The target was a MerR-family DNA-binding transcriptional regulator from Actinomycetes. The site was a mostly helical surface mixing hydrophobic and charged side chains, flanked by the N-terminal loop.

Target sequence: MRSMPDATDADGLTVGQVSTRLGVTVRALHHWDEVGLARPTLRTAAGYRLYTAGDLERLHRIVVYRELGLGLDRIRELLDDATADVPGALRAQRAQIAERIDRLRRLGAGLDRMIDAHERGLLLTAEQ

Starting nanobody (VHH): EVQLVESGGGLVQAGGSLRLSCVASGITIGIELMAWYRQPPGNERDWVATIGFLNATYADSVKGRFTVSRDNAKNTLYLQMNSLEPEDTATYYCWDLLHRIWGQGTLVTVSS

Predicted complex (target, then binder):
């Protein structure tokens, strides 16, 4: 059971610590702050960003959706709109991935045909 | 209900290996960012590793020695710990950032 406090310090995590722990660039974290997608709740006395446990929870969701290939505007909708159809959005993304897989398979098959044609052509031209 | 249960801790000599397990219920670990933390005796909790769908990240102190992995069929997160050192002695916890849930922890003791 949950008998321990959150993993983050009460003082929060710096942008560098978050970047390292979540595998996202500092530039991405700054951009998400700038566009209002994920803002650090705290600042150091020197003005550096500090991310609280609640900020990390939001960042966790952003990273998951981003790994799935969702764009930032879509991620914002899923996080901020209480009426958002999350399963529907995930199914749509799955369908998009399936279409990309089919396209890549067709390209692979096309390459196979071109290779075969050239090998047949090389055999014909090597009638020497 | 979301629940995390760690196991696999124990006493091991320096240079040895251990594999920790974290069994999750109420969530699908393939969708969630999961992490391993450790708390050395009398010290603050330290981050060890994080795993997502495609990527894993590690604290510098464990890089190259520890590997995090998952088995989605068993809904289990693993931490393989190799080349263990006395400084690795700690209670190890798995953590689900989204649900803010810790397991009970499993104690690892590395003797010199």
């Amino acid at each position: 059971m949950r008998s321990m406090p959150d993993a983050t310090d009460a003082d929060g995590l710096t942008v560098g610590q978050v970047s390292t722990r979540l595998g996202v660039t500092v530039r991405a974290l700054h951009h998400w702050d700038e566009v209002g997608l994920a803002r650090p709740t705290l600042r150091t006395a020197a003005g550096y960003r500090l991310y609280t446990a609640g900020d990390l929870e939001r960042l966790h969701r952003i990273v998951v959706y981003r790994e799935l290939g969702l764009g930032l505007d879509r991620i914002r909708e899923l996080l901020d709109d209480a009426t958002a159809d999350v399963p529907g959005a995930l199914r749509a993304q799955r369908a998009q991935i399936a279409e990309r897989i089919d396209r890549l398979r067709r390209l692979g098959a096309g390459l196979d045909r071109m290779i075969d044609a050239h090998e047949r052509g090389l055999l014909l031209t090597a009638e020497q | 209900e979301v629940q995390l249960v760690e196991s696999g801790g124990g006493l091991v000599q320096a240079g040895g290996s251990l594999r920790l397990s974290c069994v999750a219920s109420g969530i699908t670990i393939g969708i969630e960012l999961m992490a391993w933390y450790r708390q050395p005796p009398g010290n603050e909790r330290d981050w060890v590793a994080t795993i997502g769908f495609l990527n894993a990240t590690y604290a510098d102190s464990v890089k190259g020695r520890f590997t995090v992995s998952r088995d989605n069929a068993k809904n289990t997160l693993y931490l393989q710990m190799n080349s263990l050192e006395p400084e690795d002695t700690a209670t190890y916890y798995c953590w689900d950032l989204l649900h803010r849930i810790w397991g009970q922890g499993t104690l690892v003791t590395v003797s010199s």

All structures and binding effects here were computed, not measured in a laboratory. Mutations refer to the binder, which is numbered sequentially rather than by an antibody scheme. Each round started from the best design so far, called the parent sequence.

## Round 1

The mutation p.Glu32Asn replaced a CDR1 glutamate that rested against target His60. Versus the parent sequence, the variant was predicted to bind about equally well, and it was not kept. Asn32 only grazed His60, and binder Asn55 lost its hydrogen bond to target Glu67, apparently at little cost.

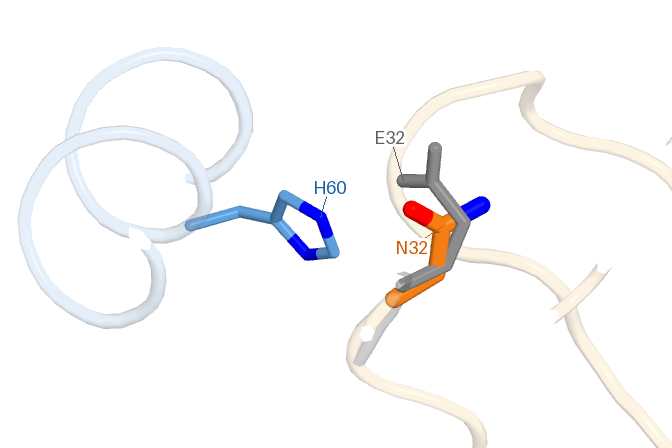
The p.Glu32Asn mutation beside target His60, with the old side chain gray, the new one orange and the target blue. Here and below, any dashes link polar atoms that lie close in one sampled model; the description keeps to bonds found in a majority of the models.

## Round 2

Next, p.Glu32Leu put a hydrophobic side chain in place of the same glutamate against target His60. The modelled interaction was weaker than that of the parent sequence. Leu32 hardly reached the histidine, so it may have exposed a greasy group without gaining any packing.

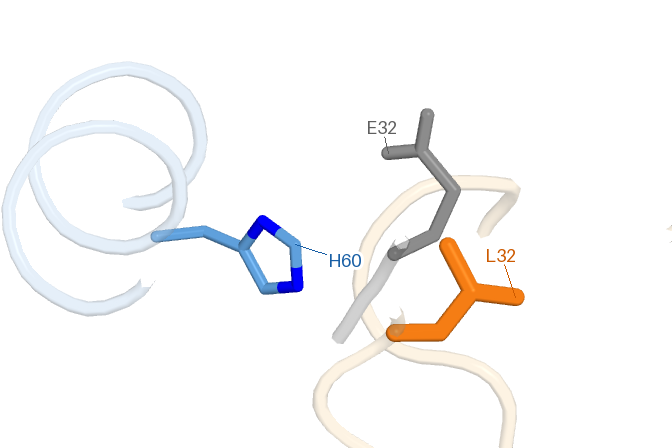
The p.Glu32Leu mutation beside target His60.

## Round 3

This round paired p.Phe53Asp with p.Arg100Tyr. In CDR2, Phe53 had packed against target Glu67 and Leu68, its backbone hydrogen bonding to Glu67, while Arg100 in CDR3 had formed a salt bridge with target Glu57. Following these mutations, predicted binding was greatly reduced. No reliable pose emerged. Placing an acid near Glu67 and removing the salt bridge were both plausible causes.

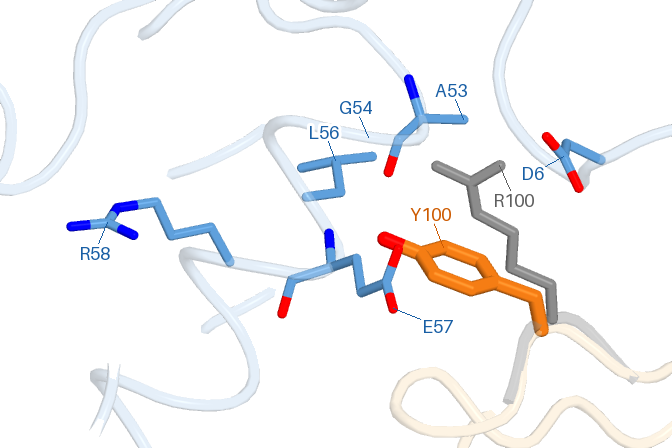
The p.Arg100Tyr mutation, overlaid on the parent pose, near target Ala53 and Glu57.

## Round 4

Here p.Thr50Asn and p.Arg100Lys changed residues that had, respectively, hydrogen bonded to the target's Arg21 backbone and paired with its Glu57. The model suggested that affinity stayed about where it was, and the parent sequence stood. Both replacements preserved those interactions, probably because they offered similar chemistry, although binder Trp47 lost contact with target Thr20.

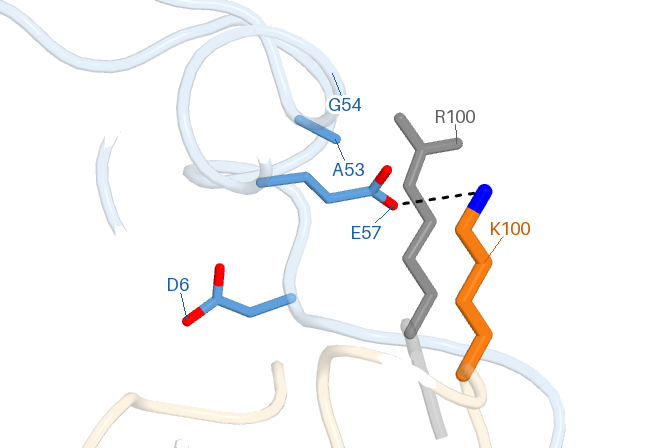
The p.Arg100Lys mutation near target Asp6, Ala53 and Glu57.

## Round 5

The mutations p.Ile31Thr and p.Trp95Phe came together. Ile31 had only brushed target Val64, and Trp95 had no steady target contact. Versus the parent sequence, the pair was predicted to bind better, and both were carried forward.

The pose shifted, and the Thr31 backbone hydrogen bonded to target His60, while Phe95 made no steady contact. Binder Leu33 gained packing against target Leu22, and binder Phe53 against target Val64. The backbone bond to target Glu67 passed from binder Phe53 to Leu54, and binder Leu97 left target His60. Better seating on the hydrophobic surface may have explained the gain, but neither mutation was tested alone.

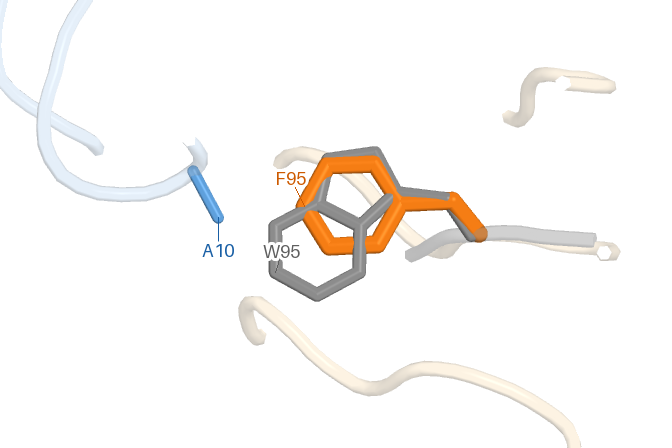
The p.Trp95Phe mutation near target Ala10, with the old binder overlaid on the new pose.

## Round 6

With p.Glu32Asp, an acid that now only skimmed target His60 was shortened. The computed interaction roughly matched that of the parent sequence, which was retained. Asp32 remained peripheral, probably explaining the tolerance. Elsewhere, binder Arg45 gained a hydrogen bond to the target's Pro5 backbone, and binder Leu98 lost contact with target Leu56.

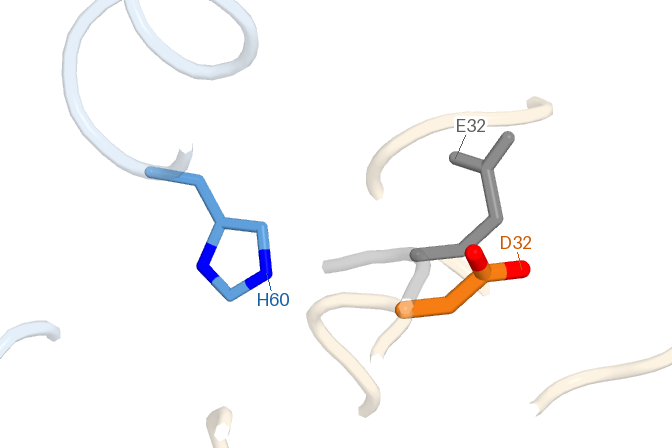
The p.Glu32Asp mutation beside target His60.

## Round 7

This round combined p.Leu54Asn and p.Phe95Ile. Leu54 had met target Glu67 through packing and a backbone hydrogen bond, whereas Phe95 had no regular partner. Following the changes, predicted binding fell sharply, and the binder could not be placed with confidence. Lost packing at position 54 or altered support for CDR3 could have been responsible.

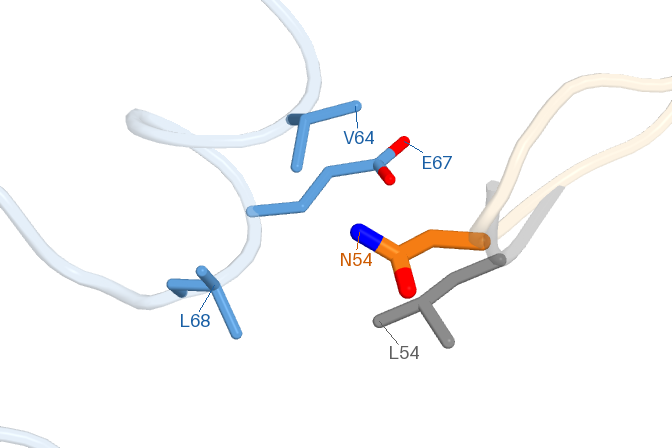
The p.Leu54Asn mutation, overlaid on the parent pose, near target Val64, Glu67 and Leu68.

## Round 8

On its own, p.Phe53Lys replaced the ring lying against target Val64 and Leu68. The model suggested far lower affinity and gave no dependable pose. Even with target Glu67 nearby, a flexible, charged side chain was apparently a poor substitute for a ring covering two hydrophobic residues.

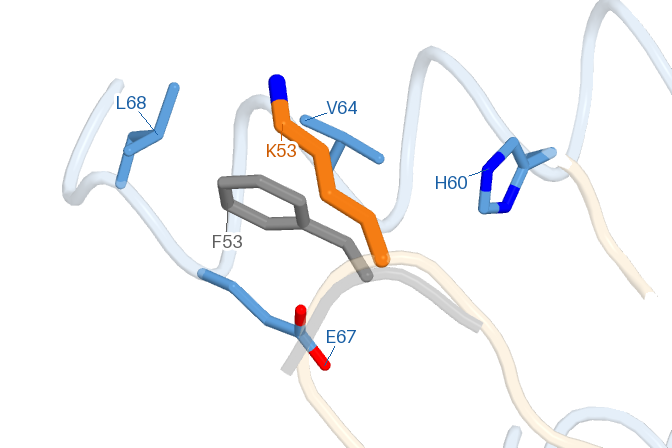
The p.Phe53Lys mutation, overlaid on the parent pose, near target Val64, Glu67 and Leu68.

## Round 9

In CDR3, p.Leu98Lys replaced a leucine touching target Leu56 and Glu57. Versus the parent sequence, the variant was predicted to bind better, and it became the new parent.

In a shifted pose, Lys98 lay against Glu57. No salt bridge appeared, but a positive charge probably suited this acidic neighbour. Binder Leu97 settled onto target Ala53 and Leu56. The gain came despite binder Thr50 losing its bond to target Arg21 and binder Glu32 approaching the like-charged Glu57.

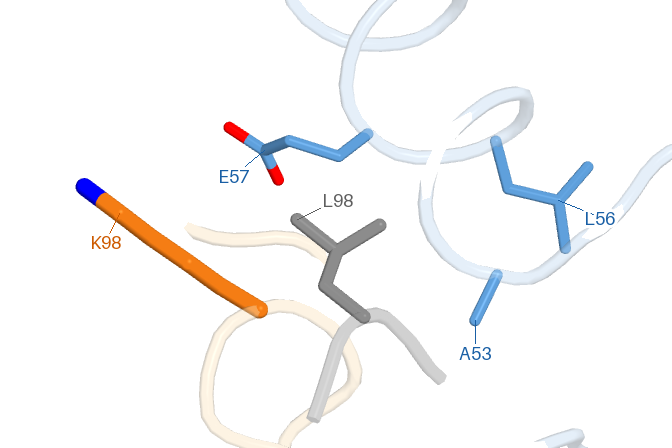
The p.Leu98Lys mutation near target Ala53, Leu56 and Glu57.

## Round 10

The next pair was p.Phe53Tyr and p.Leu97Met. Phe53 had covered target Val64, Glu67 and Leu68, and Leu97 had covered target Ala53 and Leu56. Carrying both, the binder formed a much weaker modelled interaction. Met97 kept both partners, but Tyr53 kept only Val64. That hinted at a poorly accommodated hydroxyl, though the two effects were not separated.

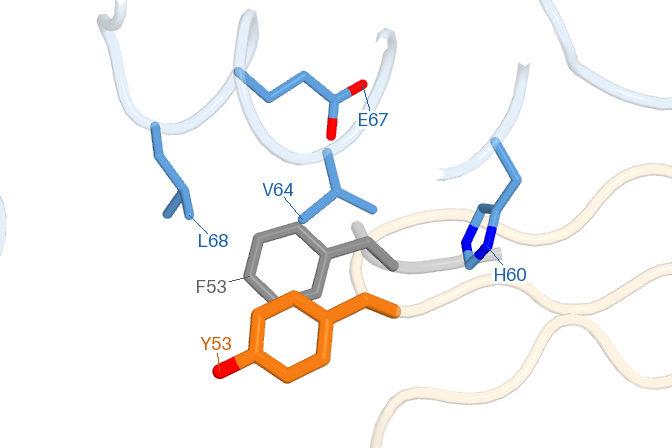
The p.Phe53Tyr mutation near target Val64, Glu67 and Leu68.

## Round 11

Here p.Phe53Gln removed the same ring from target Val64, Glu67 and Leu68, and p.Lys98His replaced the lysine against target Glu57. Afterwards, predicted binding was greatly reduced. The binder moved: Gln53 held only Glu67, through packing and a backbone hydrogen bond, and His98 scarcely met Glu57. Binder Thr31 also lost its bond to target His60. Losing hydrophobic cover and positive charge together probably contributed.

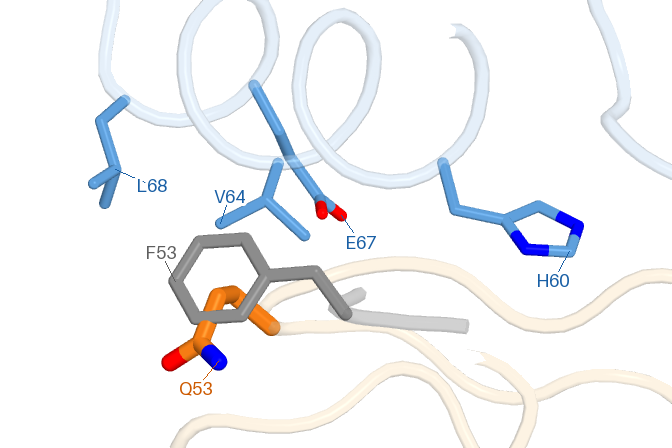
The p.Phe53Gln mutation near target Val64, Glu67 and Leu68.

## Round 12

This round made p.Thr57Gly and p.Arg100Ile. Thr57 had hydrogen bonded to the backbone of target Thr20 and Arg21, and Arg100 had leaned on target Ala53. The model put affinity far lower than before. The pose shifted, leaving both new residues with only glancing contacts. Glycine lacked the hydrogen-bonding hydroxyl and isoleucine the charge, and either loss might have mattered.

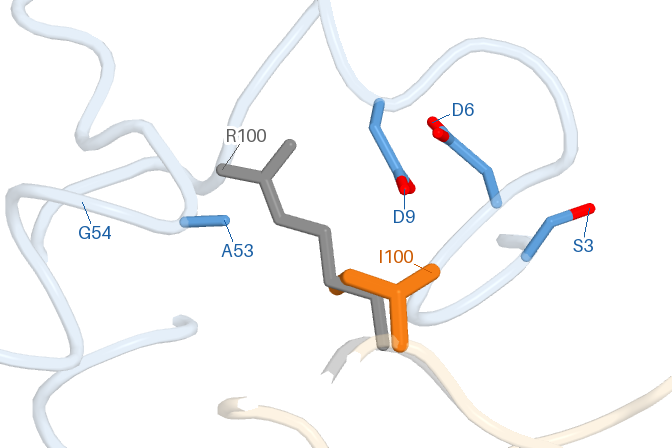
The p.Arg100Ile mutation near target Asp6, Asp9 and Ala53.

## Round 13

The mutations p.Thr57Tyr and p.Arg100Tyr revisited those contacts with target Thr20, Arg21 and Ala53. Versus the parent sequence, the variant was predicted to bind worse. Tyr57 traded the hydrogen bonds for packing against target Leu22 and Gly23, while Tyr100 stayed on Ala53. The binder shifted, regaining backbone-mediated bonds at its Thr50 and Phe53 but losing the one at Thr31. The added packing apparently did not repay what was lost.

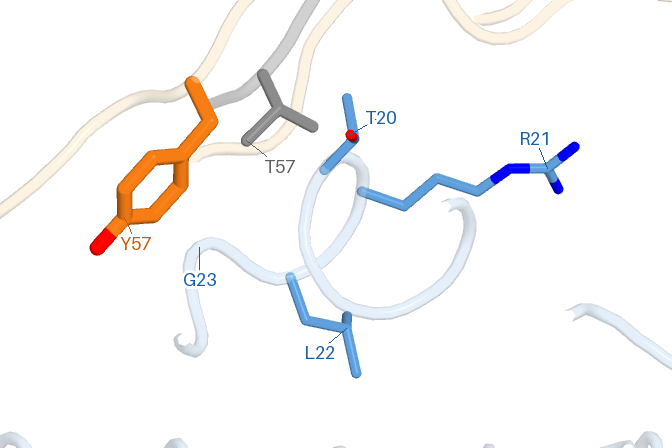
The p.Thr57Tyr mutation near target Thr20, Arg21, Leu22 and Gly23.

## Round 14

Three mutations, p.Leu54Phe, p.Leu97Met and p.Arg100His, came together. Leu54 had touched target Glu67, Leu97 target Ala53 and Leu56, and Arg100 that same alanine. The computed interaction was weaker than that of the parent sequence. All three replacements made only marginal contact in a shifted pose. Binder Leu33 moved from target Leu22 to Val63 and Val64, which seemingly did not compensate.

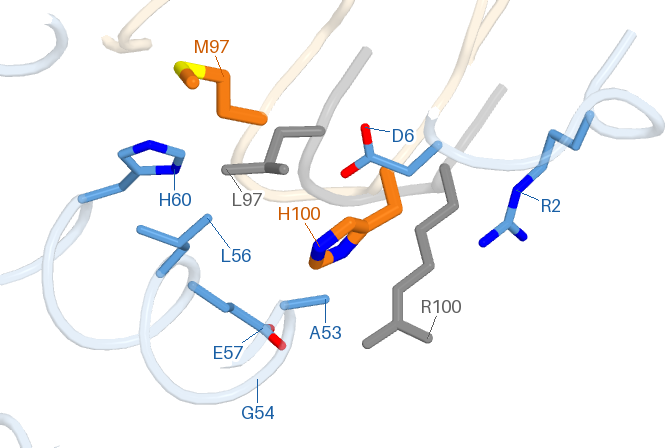
The p.Arg100His and p.Leu97Met mutations near target Ala53, Leu56 and His60.

## Round 15

This round combined p.Leu33Phe, p.Phe53Leu and p.Lys98Leu. Leu33 had sat against target Leu22 and His60, Phe53 against target Val64, Glu67 and Leu68, and Lys98 against target Glu57. Following these mutations, predicted binding dropped steeply.

The pose changed, with Phe33 additionally reaching target Val63 and Val64, while Leu53 lacked the Val64 contact and Leu98 made little contact at all. Extra hydrophobic bulk in one place apparently could not offset the losses elsewhere.

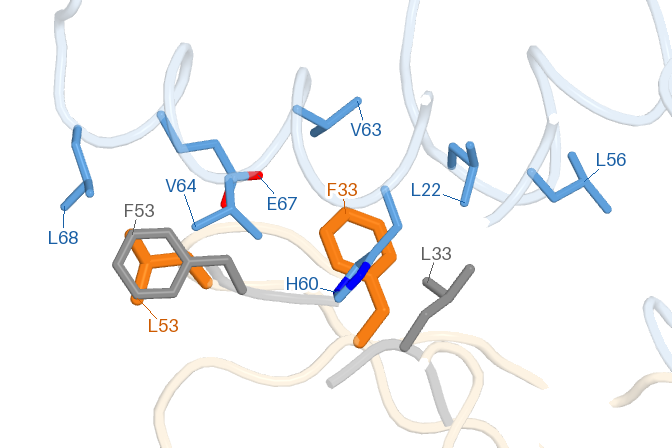
The p.Leu33Phe and p.Phe53Leu mutations near target Leu22, His60, Val64 and Leu68.

## Round 16

Next came p.Thr50Gln, at a residue just grazing target Arg21, and p.Lys98Asn, at the lysine against target Glu57. The model suggested that the pair left affinity far lower, with no trustworthy pose. The lost charge or crowding by the longer glutamine might have contributed, but there were no contacts to decide between them.

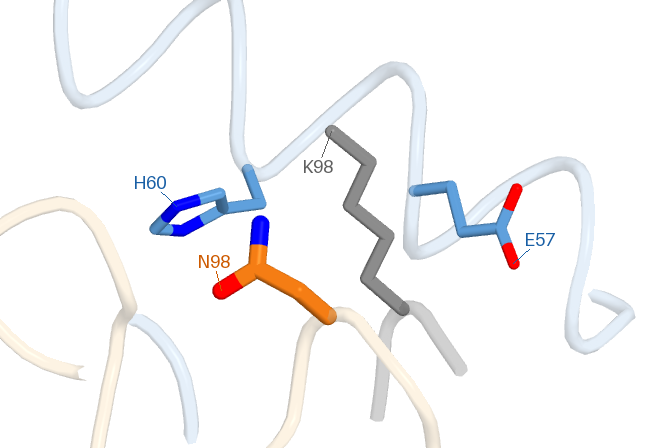
The p.Lys98Asn mutation near target Glu57 and His60.

## Round 17

The mutations were p.Phe53Ser, p.Phe95Met and p.Lys98Asp. Phe53 had covered target Val64, Glu67 and Leu68, Phe95 had brushed target Thr8, and Lys98 had adjoined target Glu57. Versus the parent sequence, the variant was predicted to bind far worse. Its placement was uncertain, but serine was probably too small and polar for the hydrophobic patch, and aspartate may have repelled Glu57.

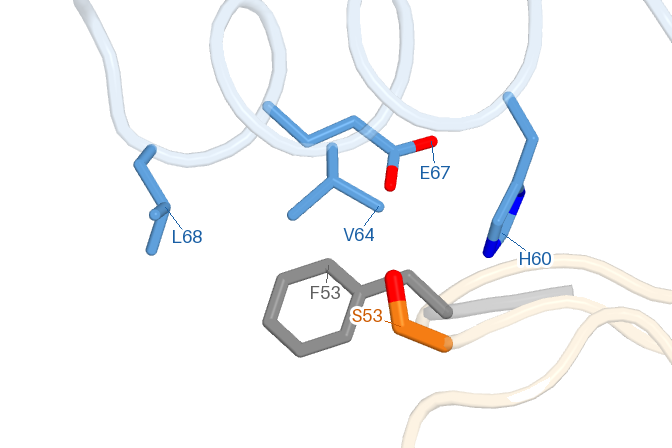
The p.Phe53Ser mutation, overlaid on the parent pose, near target Val64, Glu67 and Leu68.

## Round 18

Here p.Glu32Lys reversed a negative charge near target Glu57, and p.Arg100Lys changed a residue resting on target Ala53. Carrying both, the binder formed a weaker predicted interaction. Lys32 only skimmed target His60, and Lys100 stayed on Ala53. Binder Leu97 lost its packing against target Ala53 and Leu56, which may have outweighed any relief of repulsion.

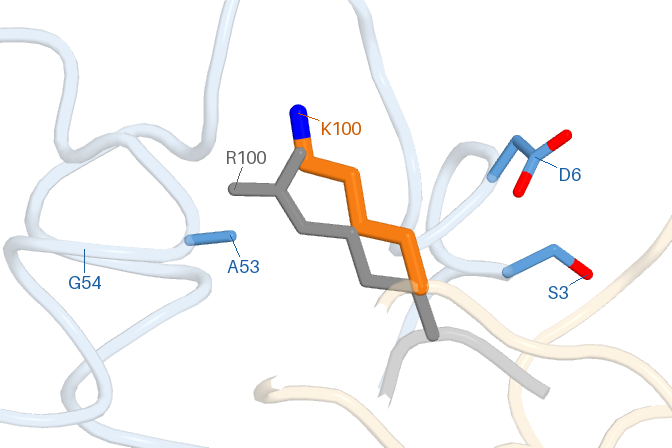
The p.Arg100Lys mutation near target Ser3, Asp6 and Ala53.

## Round 19

This round combined the reversion p.Phe95Trp with p.Leu97Val and p.Arg100Lys. Phe95 had scarcely reached target Thr8, Leu97 had touched target Ala53 and Leu56, and Arg100 had touched Ala53. Following these mutations, predicted binding was enhanced, and all three were kept.

Trp95 packed against target Ala7 and Ala53, Val97 and Lys100 stayed on Ala53, and Lys100 formed a salt bridge with target Asp9. Binder Leu33 picked up target Leu56. Since Lys100 had appeared twice without a gain, the benefit may have depended on how these CDR3 residues fitted together.

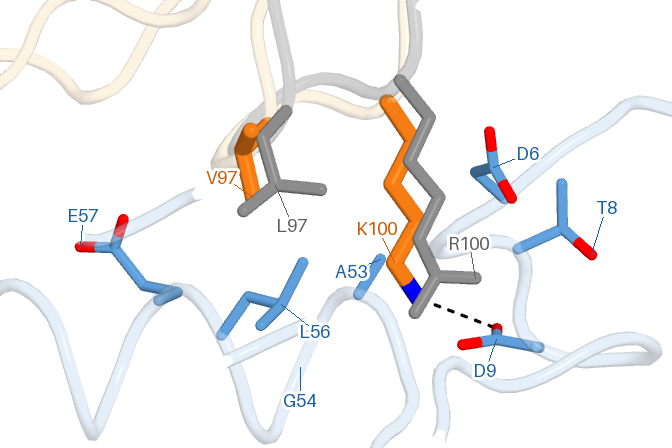
The p.Leu97Val and p.Arg100Lys mutations near target Asp9, Ala53 and Leu56.

## The resulting design

The round 19 variant was the best overall, differing from the start by p.Ile31Thr, p.Leu97Val, p.Leu98Lys and p.Arg100Lys. It was predicted to bind far better than the starting nanobody, with moderate confidence in the modelled interface.

Final sequence: EVQLVESGGGLVQAGGSLRLSCVASGITIGTELMAWYRQPPGNERDWVATIGFLNATYADSVKGRFTVSRDNAKNTLYLQMNSLEPEDTATYYCWDVKHKIWGQGTLVTVSS

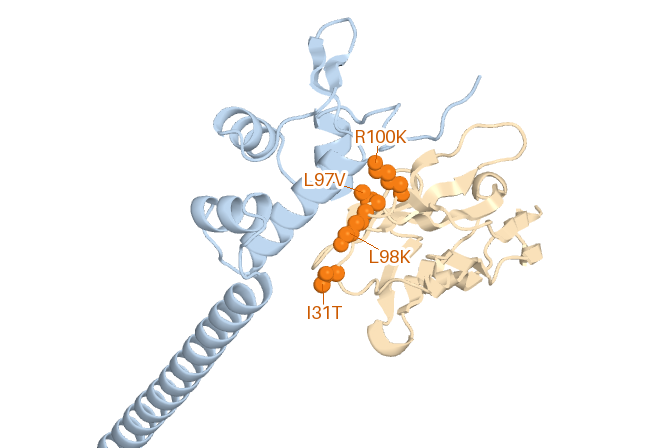
The final complex, with the target pale blue, the binder pale orange and side chains that differ from the start as orange spheres.

The predictions favored hydrophobic packing on the helices, with binder Phe53 over target Val64 and Leu68, and binder Leu33 against target Leu22, Leu56 and His60. Around these lay hydrogen bonds from the binder's Thr31 backbone to target His60, from its Asn55 to target Glu67, and from its Tyr37 and Thr57 to target Arg21. In CDR3, they favored Trp95 and Val97 around target Ala53, together with lysines at 98 and 100 facing target Glu57 and Asp9.

Above all, the predictions argued against replacing binder Phe53: every variant lacking it fared far worse, although only lysine was tried alone. They also disfavored leucine at binder position 32 and, on evidence from combined mutations, giving up Leu54, Thr57 or the positive charges at 98 and 100.